# Mutating a minibinder against a zinc-binding protein from Aquitalea

The target is a zinc-binding protein from Aquitalea involved in type VI secretion.

Target sequence: MKRLIAVDGDKTTAGGTVHASGPGLIHGKKMAYENDPVSCPACGSTGQIICVGERHRLLSHGKRIALQDDECNCRCQPKPRLVVVGHANAHG

Starting binder, 64 residues: SPPVPVEFNISHMSEDNMLDQLTYVLDSLNKSPKEVRRYRRIGRREYRRVKREGGDPIVKLIIQ

A model of the two together, with the target as the first chain:
Amino acid sequence: MKRLIAVDGDKTTAGGTVHASGPGLIHGKKMAYENDPVSCPACGSTGQIICVGERHRLLSHGKRIALQDDECNCRCQPKPRLVVVGHANAHG
Amino acid sequence: SPPVPVEFNISHMSEDNMLDQLTYVLDSLNKSPKEVRRYRRIGRREYRRVKREGGDPIVKLIIQ
């Protein structure tokens, strides 16, 4: 199953906003990575992205790319999930 | 399909790490295994070229 890459400005299920650091860009938007900050107005805290679920199994020593349904580790309980819509676009 | 520009700042990124990230991107774009292998080969060549040249440490790719 494909999970979309989170990018700068993506939201959480609690209305939070991802602030991507991105050494990577897709469509000119910074890709979000593990531990990137997420402002969360619902609980008034700034959380961080926690990667959850299965990932591609290639070896890597860098930060993992954040994907749809990764968690936001803020004060909200249950933890909000990332909602990715920002770079999905038309396909032929 | 519209082309998808992708860039990686490789200043602190190993070749394997960049290729892992590229694979995540290709998967998110629903590319076939054959296309993934092709783009990974292209990405590896570009990574090595950029490292060899020593200038701006940006690998740029267009995914179609």
């Amino acid at each position: 199953m494909k999970r979309l890459i989170a990018v700068d400005g993506d939201k959480t299920t609690a209305g939070g906003t991802v602030h991507a650091s991105g050494p990577g860009l897709i469509h000119g938007k910074k890709m979000a990575y593990e531990n990137d900050p997420v402002s969360c107005p619902a609980c008034g805290s700034t959380g961080q992205i926690i990667c959850v679920g299965e990932r591609h199994r290639l070896l890597s020593h860098g930060k993992r790319i954040a994907l749809q349904d990764d968690e936001c580790n803020c004060r909200c309980q249950p933890k909000p999930r990332l909602v990715v819509v920002g770079h999905a676009n038309a396909h032929g | 399909s519209p082309p998808v520009p992708v860039e990686f700042n490789i200043s602190h990124m190993s070749e394997d790490n960049m290729l892992d990230q590229l694979t995540y991107v290709l998967d998110s774009l629903n590319k076939s295994p054959k296309e993934v292998r092709r783009y990974r080969r292209i990405g590896r060549r570009e990574y090595r070229r950029v490292k060899r040249e020593g200038g701006d440490p940006i690998v740029k790719l267009i995914i179609q």

The site comprises a target strand, G24 to I26, and loop residues including I5, P23, H27, M31, Y33, S60 and I65. The binder meets it mainly through its first strand and first helix.

All structures and binding effects here are computed, not measured, and may be mistaken. Each round mutates the baseline, the best design so far, which is initially the starting binder.

## Round 1: E7Y, N9L, S28I

Problem: What happens when E7Y and N9L in the strand and S28I in the helix make the binder more hydrophobic?

Solution: Predicted binding is far weaker. In the baseline, binder E7 and N9 form backbone hydrogen bonds with target L25 and P23, while binder S28 touches target I5. The variant cannot be placed reliably, and no single mutation can be blamed.

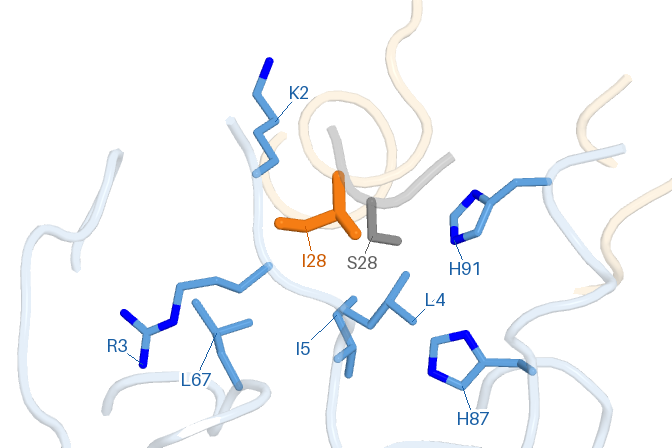
S28I near target K2, L4 and I5, with the old side chain gray, the new one orange and target residues blue. Dashes in these pictures mark polar contacts in a single prediction; a bond that most other predictions lack is treated as absent in the text.

## Round 2: E7P

Problem: How does the binder strand respond to E7P?

Solution: The modelled interaction gets much weaker, with no dependable placement. Proline lacks an amide hydrogen and restricts the backbone, so it probably disrupts this position's pairing with target L25.

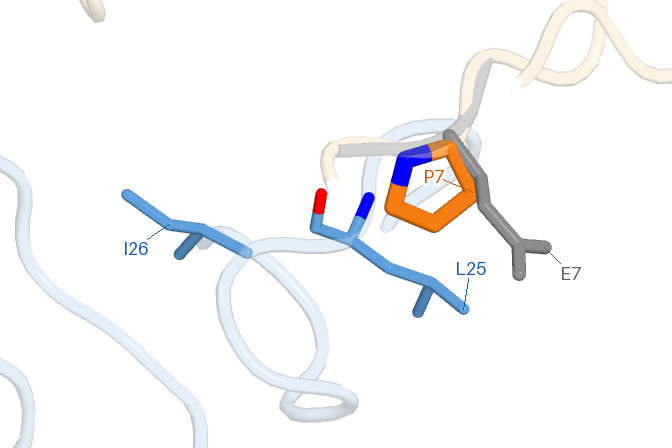
E7P laid onto the earlier design's pose, beside target L25 and I26.

## Round 3: F8Y

Problem: F8Y adds a hydroxyl to a ring on the binder strand. What follows?

Solution: Predicted affinity is lower. Both rings lie against target G24 and M31, although binder Q21 loses contact with target I65. The hydroxyl may be costly to bury on this largely nonpolar patch.

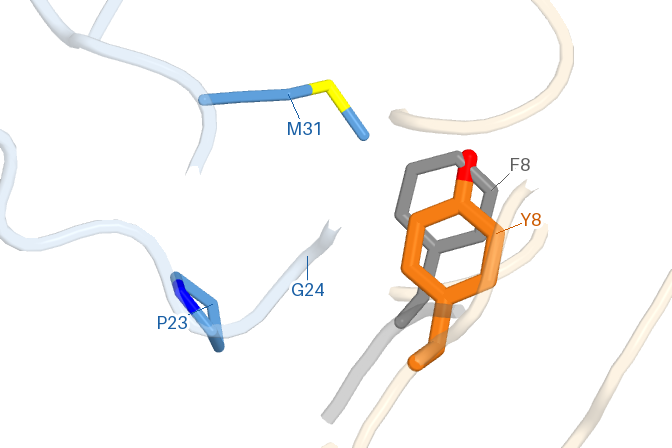
F8Y beside target P23, G24 and M31.

## Round 4: Q21L

Problem: What does Q21L, trading an amide for a hydrocarbon in the binder helix, do?

Solution: It is predicted to weaken binding. Leucine touches target M31, L59 and I65 but cannot keep glutamine's hydrogen bond to target Y33. Binder F8 also leaves target G24 and M31. The new packing apparently fails to repay these losses.

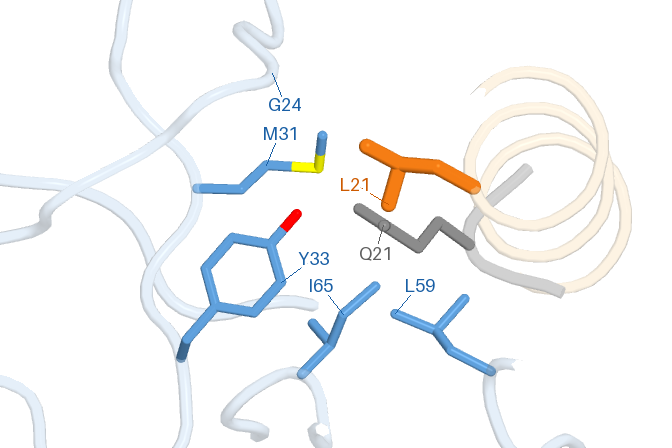
Q21L among target M31, Y33, L59 and I65.

## Round 5: F8Q

Problem: How does F8Q, placing an amide on the binder strand, compare?

Solution: It underperforms badly in silico, and no trustworthy complex emerges. Flexible, polar glutamine probably cannot replace the ring that covers target G24 and M31.

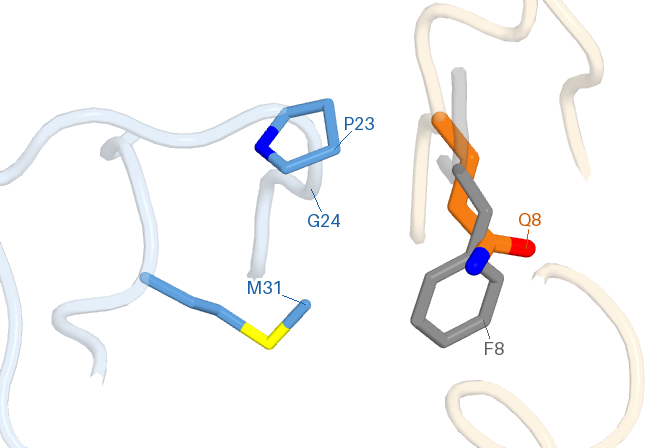
F8Q with target P23, G24 and M31.

## Round 6: F8A, V25K, D27E

Problem: What comes of combining F8A in the strand with V25K and D27E in the helix?

Solution: Predicted affinity is far lower, and the binder's position is uncertain. Alanine removes the ring, and lysine puts a charge where binder V25 meets hydrophobic target I5 and M31. Either seems a likelier cause than changing binder D27, which only grazes target K2 and H56.

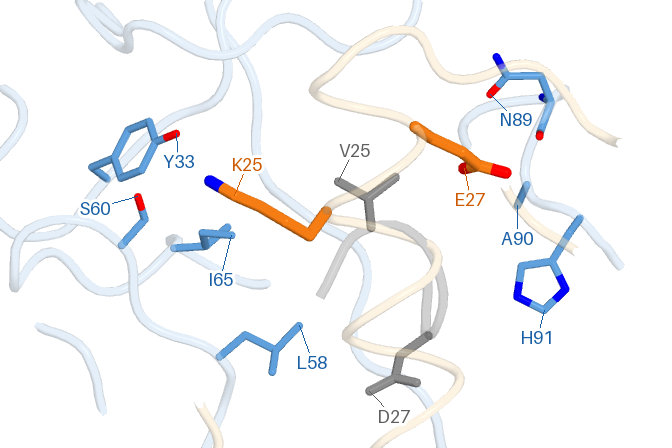
V25K and D27E with target Y33, L58, I65 and H91.

## Round 7: V6W, E7A, V25A

Problem: How does the binder fare with V6W and E7A in its strand and V25A in its helix?

Solution: Predicted binding is much weaker, without a convincing bound arrangement. Tryptophan adds bulk where binder V6 skims target L25 and I26, while the alanines shorten side chains at contacts with target L25, I5 and M31. Crowding or lost packing could be responsible.

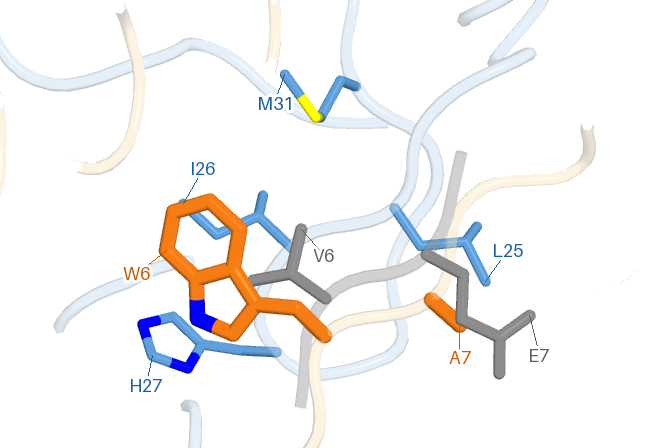
E7A and V6W near target L25, I26 and H27.

## Round 8: E7S, N9D, Q21N

Problem: What is the effect of E7S and N9D in the strand together with Q21N in the helix?

Solution: The modelled interaction gets stronger, and all three enter the baseline. Binder S7 and D9 keep the backbone bonds to target L25 and P23, despite less packing. The shorter binder N21 still hydrogen-bonds to target Y33 and touches target I65. These largely preserved contacts do not explain the gain.

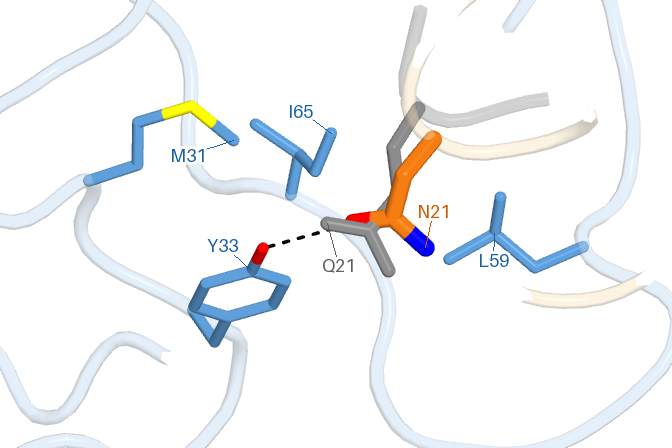
Q21N among target M31, Y33, L59 and I65.

## Round 9: P2N

Problem: Does P2N, in the binder's N-terminal loop, make a difference?

Solution: Predicted affinity is about the same, so the baseline stays. Proline only brushes target H91 and asparagine makes no lasting contact, suggesting a peripheral position.

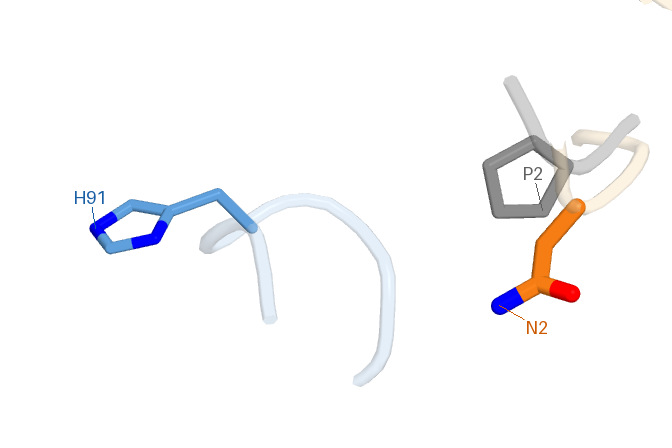
P2N with target H91.

## Round 10: P5D, N21M, Y24W

Problem: What happens with P5D in the strand plus N21M and Y24W in the helix?

Solution: The combination is predicted to weaken binding greatly, leaving no reliable placement. In the baseline, binder P5 pairs with target H27, binder N21 bonds to target Y33, and binder Y24 rests on target R55, L59 and I65. Losing the amide may matter, as in round 4, but the effects cannot be separated.

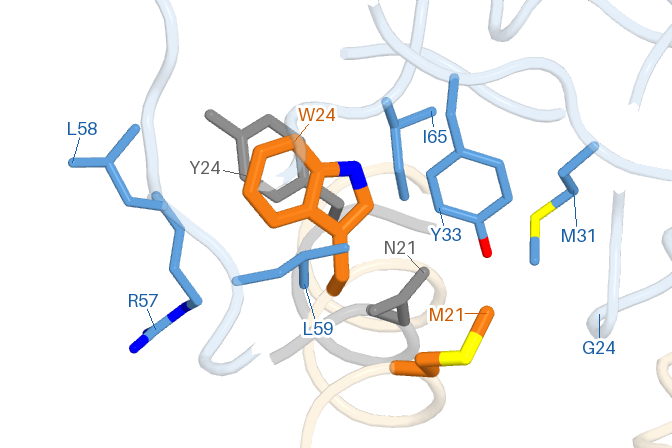
Y24W and N21M with target M31, Y33, L59 and I65.

## Round 11: D27I

Problem: D27I removes a charge from the binder helix. What results?

Solution: Predicted binding is essentially unchanged, and the mutation is not kept. A glancing contact with target H56 gives way to one with target K2. Binder D20 loses a hydrogen bond to target S60 without evident net cost.

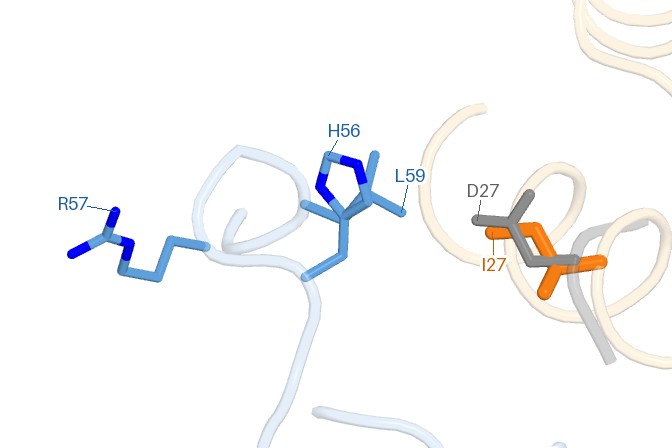
D27I with target H56, R57 and L59.

## Round 12: Y24I

Problem: How does Y24I, exchanging a ring for a branched side chain in the helix, perform?

Solution: It outperforms the baseline in silico and is carried forward. Isoleucine keeps target I65 while giving up target R55 and L59. Elsewhere, binder V6 reaches target I26, and binder D16 and N17 reach target H61, though binder D20 loses a bond to target S60. A compact side chain may let the binder settle more snugly.

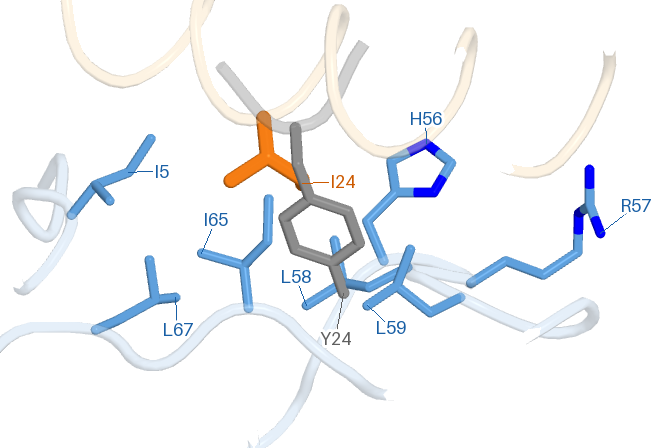
Y24I among target I5, H56, L59 and I65.

## Round 13: S7E, N21T, N30G

Problem: What do S7E in the strand, N21T in the helix and N30G in a loop do together?

Solution: Predicted binding is weaker. Binder E7 regains packing against target L25, but binder T21 bonds to target S60 instead of Y33, and binder G30 hardly reaches target K2. Binder V4 also leaves target I26 and H27. The lost bond to target Y33 is one plausible contributor.

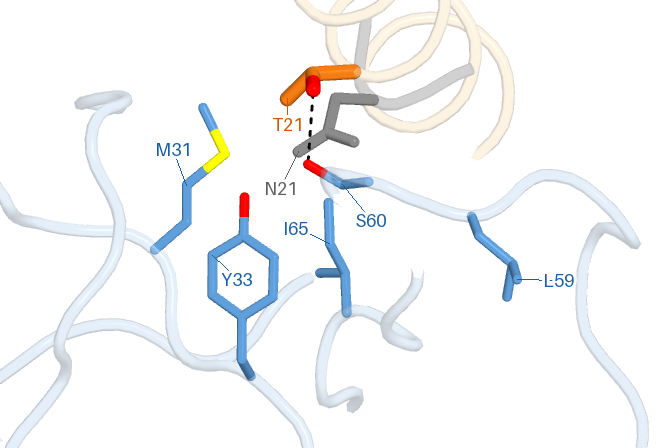
N21T near target Y33, S60 and I65.

## Round 14: D16N, N21V, S28Y

Problem: How do the helix mutations D16N, N21V and S28Y affect the design?

Solution: The modelled interaction gets far weaker. Binder N16 loses target H61, and binder V21 touches target M31 instead of Y33 and I65. Binder Y28 keeps target I5 and adds L67, but the binder strand loses contacts with target I26 and M31. The altered helix may fit at the strand's expense.

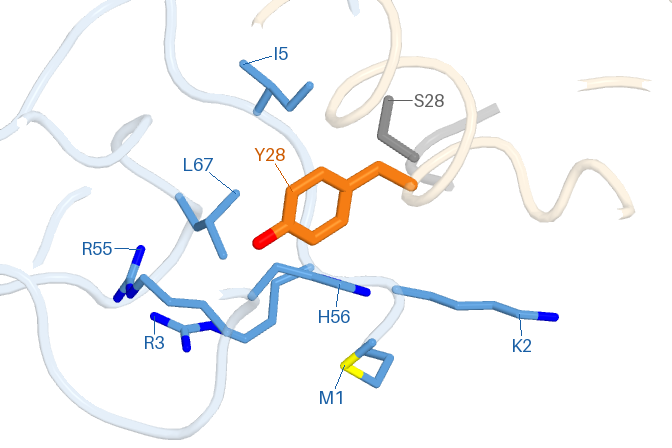
S28Y near target K2, I5, H56 and L67.

## Round 15: V4P, S14A, I24Y

Problem: What follows from V4P in the strand, S14A in a loop and the helix reversion I24Y?

Solution: Predicted affinity is much lower. Binder P4 keeps target H27 but loses I26, while binder position 14 stays unengaged. Binder Y24 spreads over target R55, L59, I65 and L67, yet round 12 favors isoleucine. Both the reversion and the reduced strand packing probably contribute.

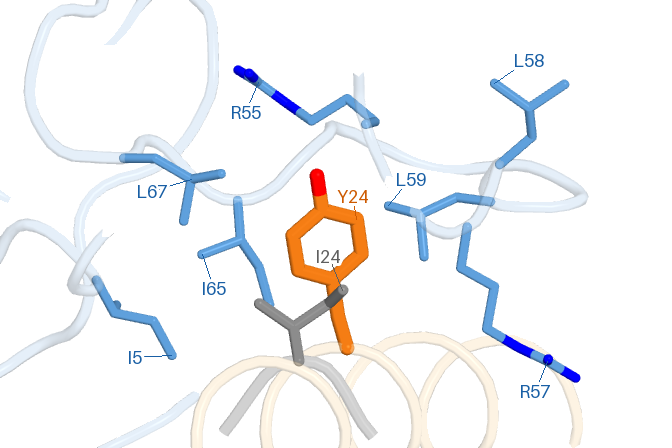
I24Y among target R55, L59, I65 and L67.

## Round 16: V4I, P5A, I24M

Problem: V4I and P5A in the strand and I24M in the helix are all nonpolar exchanges. How do they fare?

Solution: The variant underperforms heavily in silico. Binder I4 retains valine's contacts, while binder A5 keeps the backbone bond to target H27 but no longer leans against it. Binder M24 touches target R64 as well as I65. Losing the rigidity of proline and isoleucine may matter, since these modest contact changes hardly explain the drop.

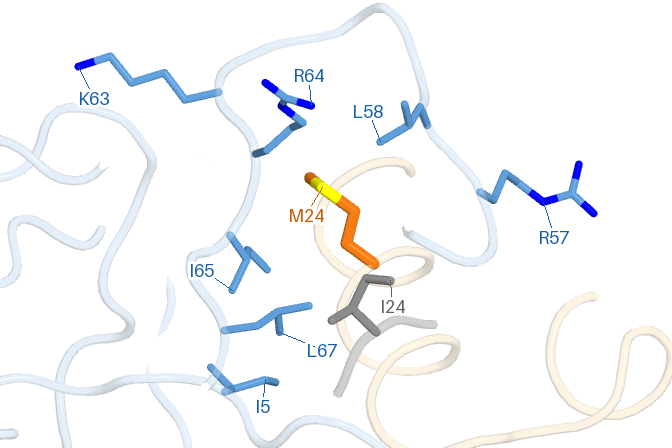
I24M near target L58, R64 and I65.

## Round 17: T23E

Problem: What does adding a charge to the binder helix through T23E do?

Solution: The modelled interaction stays about level, and the baseline stands. Neither side chain holds a steady contact with the target, which probably accounts for the tolerance.

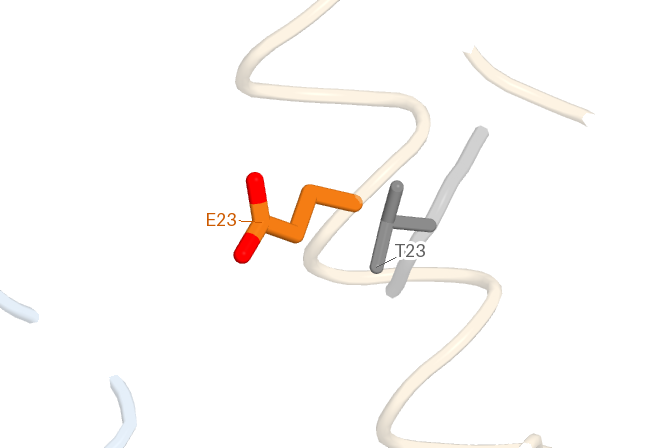
T23E, with no target residue close enough to draw.

## Round 18: H12K, N17E, S28Q

Problem: What happens when H12K in a loop accompanies N17E and S28Q in the helix?

Solution: The set is predicted to strengthen binding and is kept. Binder K12 reaches target P23, whereas histidine had no stable partner. Binder E17 trades target H61 for S60 and G62. Binder Q28 keeps target I5, hydrogen-bonds to its backbone and also touches target L4. Binder D20 gains hydrogen bonds to target L59 and S60, though binder F8 loses target M31. Longer polar side chains may reach more of the site's rim, but none can be credited alone.

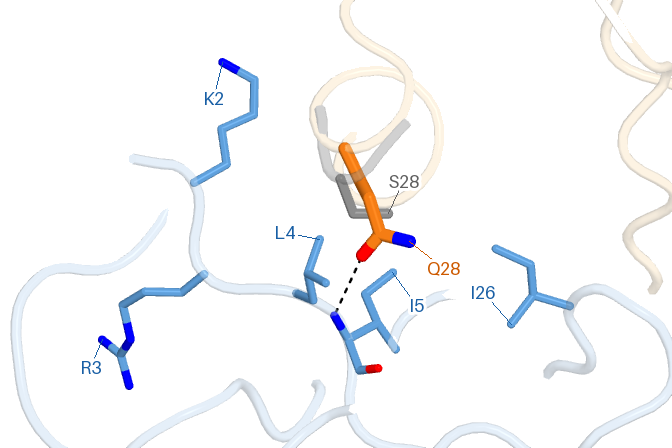
S28Q near target K2, L4 and I5.

## The resulting design

The best design comes from round 18 and carries E7S, N9D, H12K, N17E, Q21N, Y24I and S28Q. Its predicted binding is far stronger than the starting binder's, and its interface is modelled with confidence.

Final sequence: SPPVPVSFDISKMSEDEMLDNLTIVLDQLNKSPKEVRRYRRIGRREYRRVKREGGDPIVKLIIQ

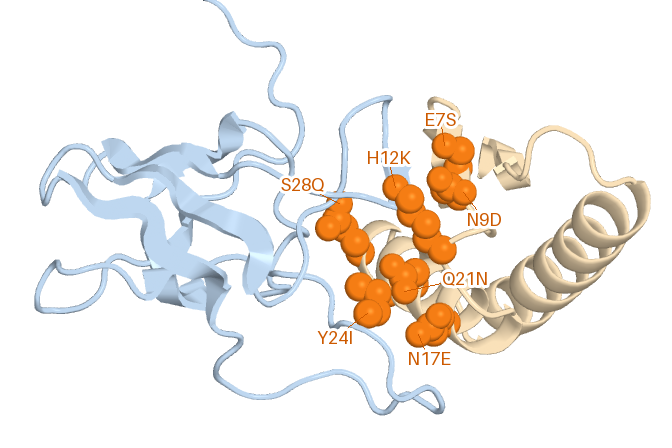
The whole final complex, with the target pale blue, the binder pale orange and side chains that differ from the start as orange spheres.

## What this target wants

The predictions favor a binder strand whose positions 5, 7 and 9 pair with the backbone of target H27, L25 and P23. Proline suits binder position 5 but should be avoided at 7, where serine suffices. Binder V4 and V6 cover target I26, and at binder position 8, over target G24, phenylalanine is preferred to tyrosine or glutamine.

In the binder helix, the predictions favor an amide at 21 that hydrogen-bonds to target Y33: every variant without one underperforms in silico. They prefer compact isoleucine to tyrosine at 24, against target I65, and retain valine at 25, against target I5, although its replacements appear only in combinations.

Around this core, binder K12, E17 and Q28 are favored as a group, while the substitutions tried singly at binder positions 2, 23 and 27 change little. The predictions discourage adding hydrophobic contact at the cost of strand packing or the hydrogen bond to target Y33.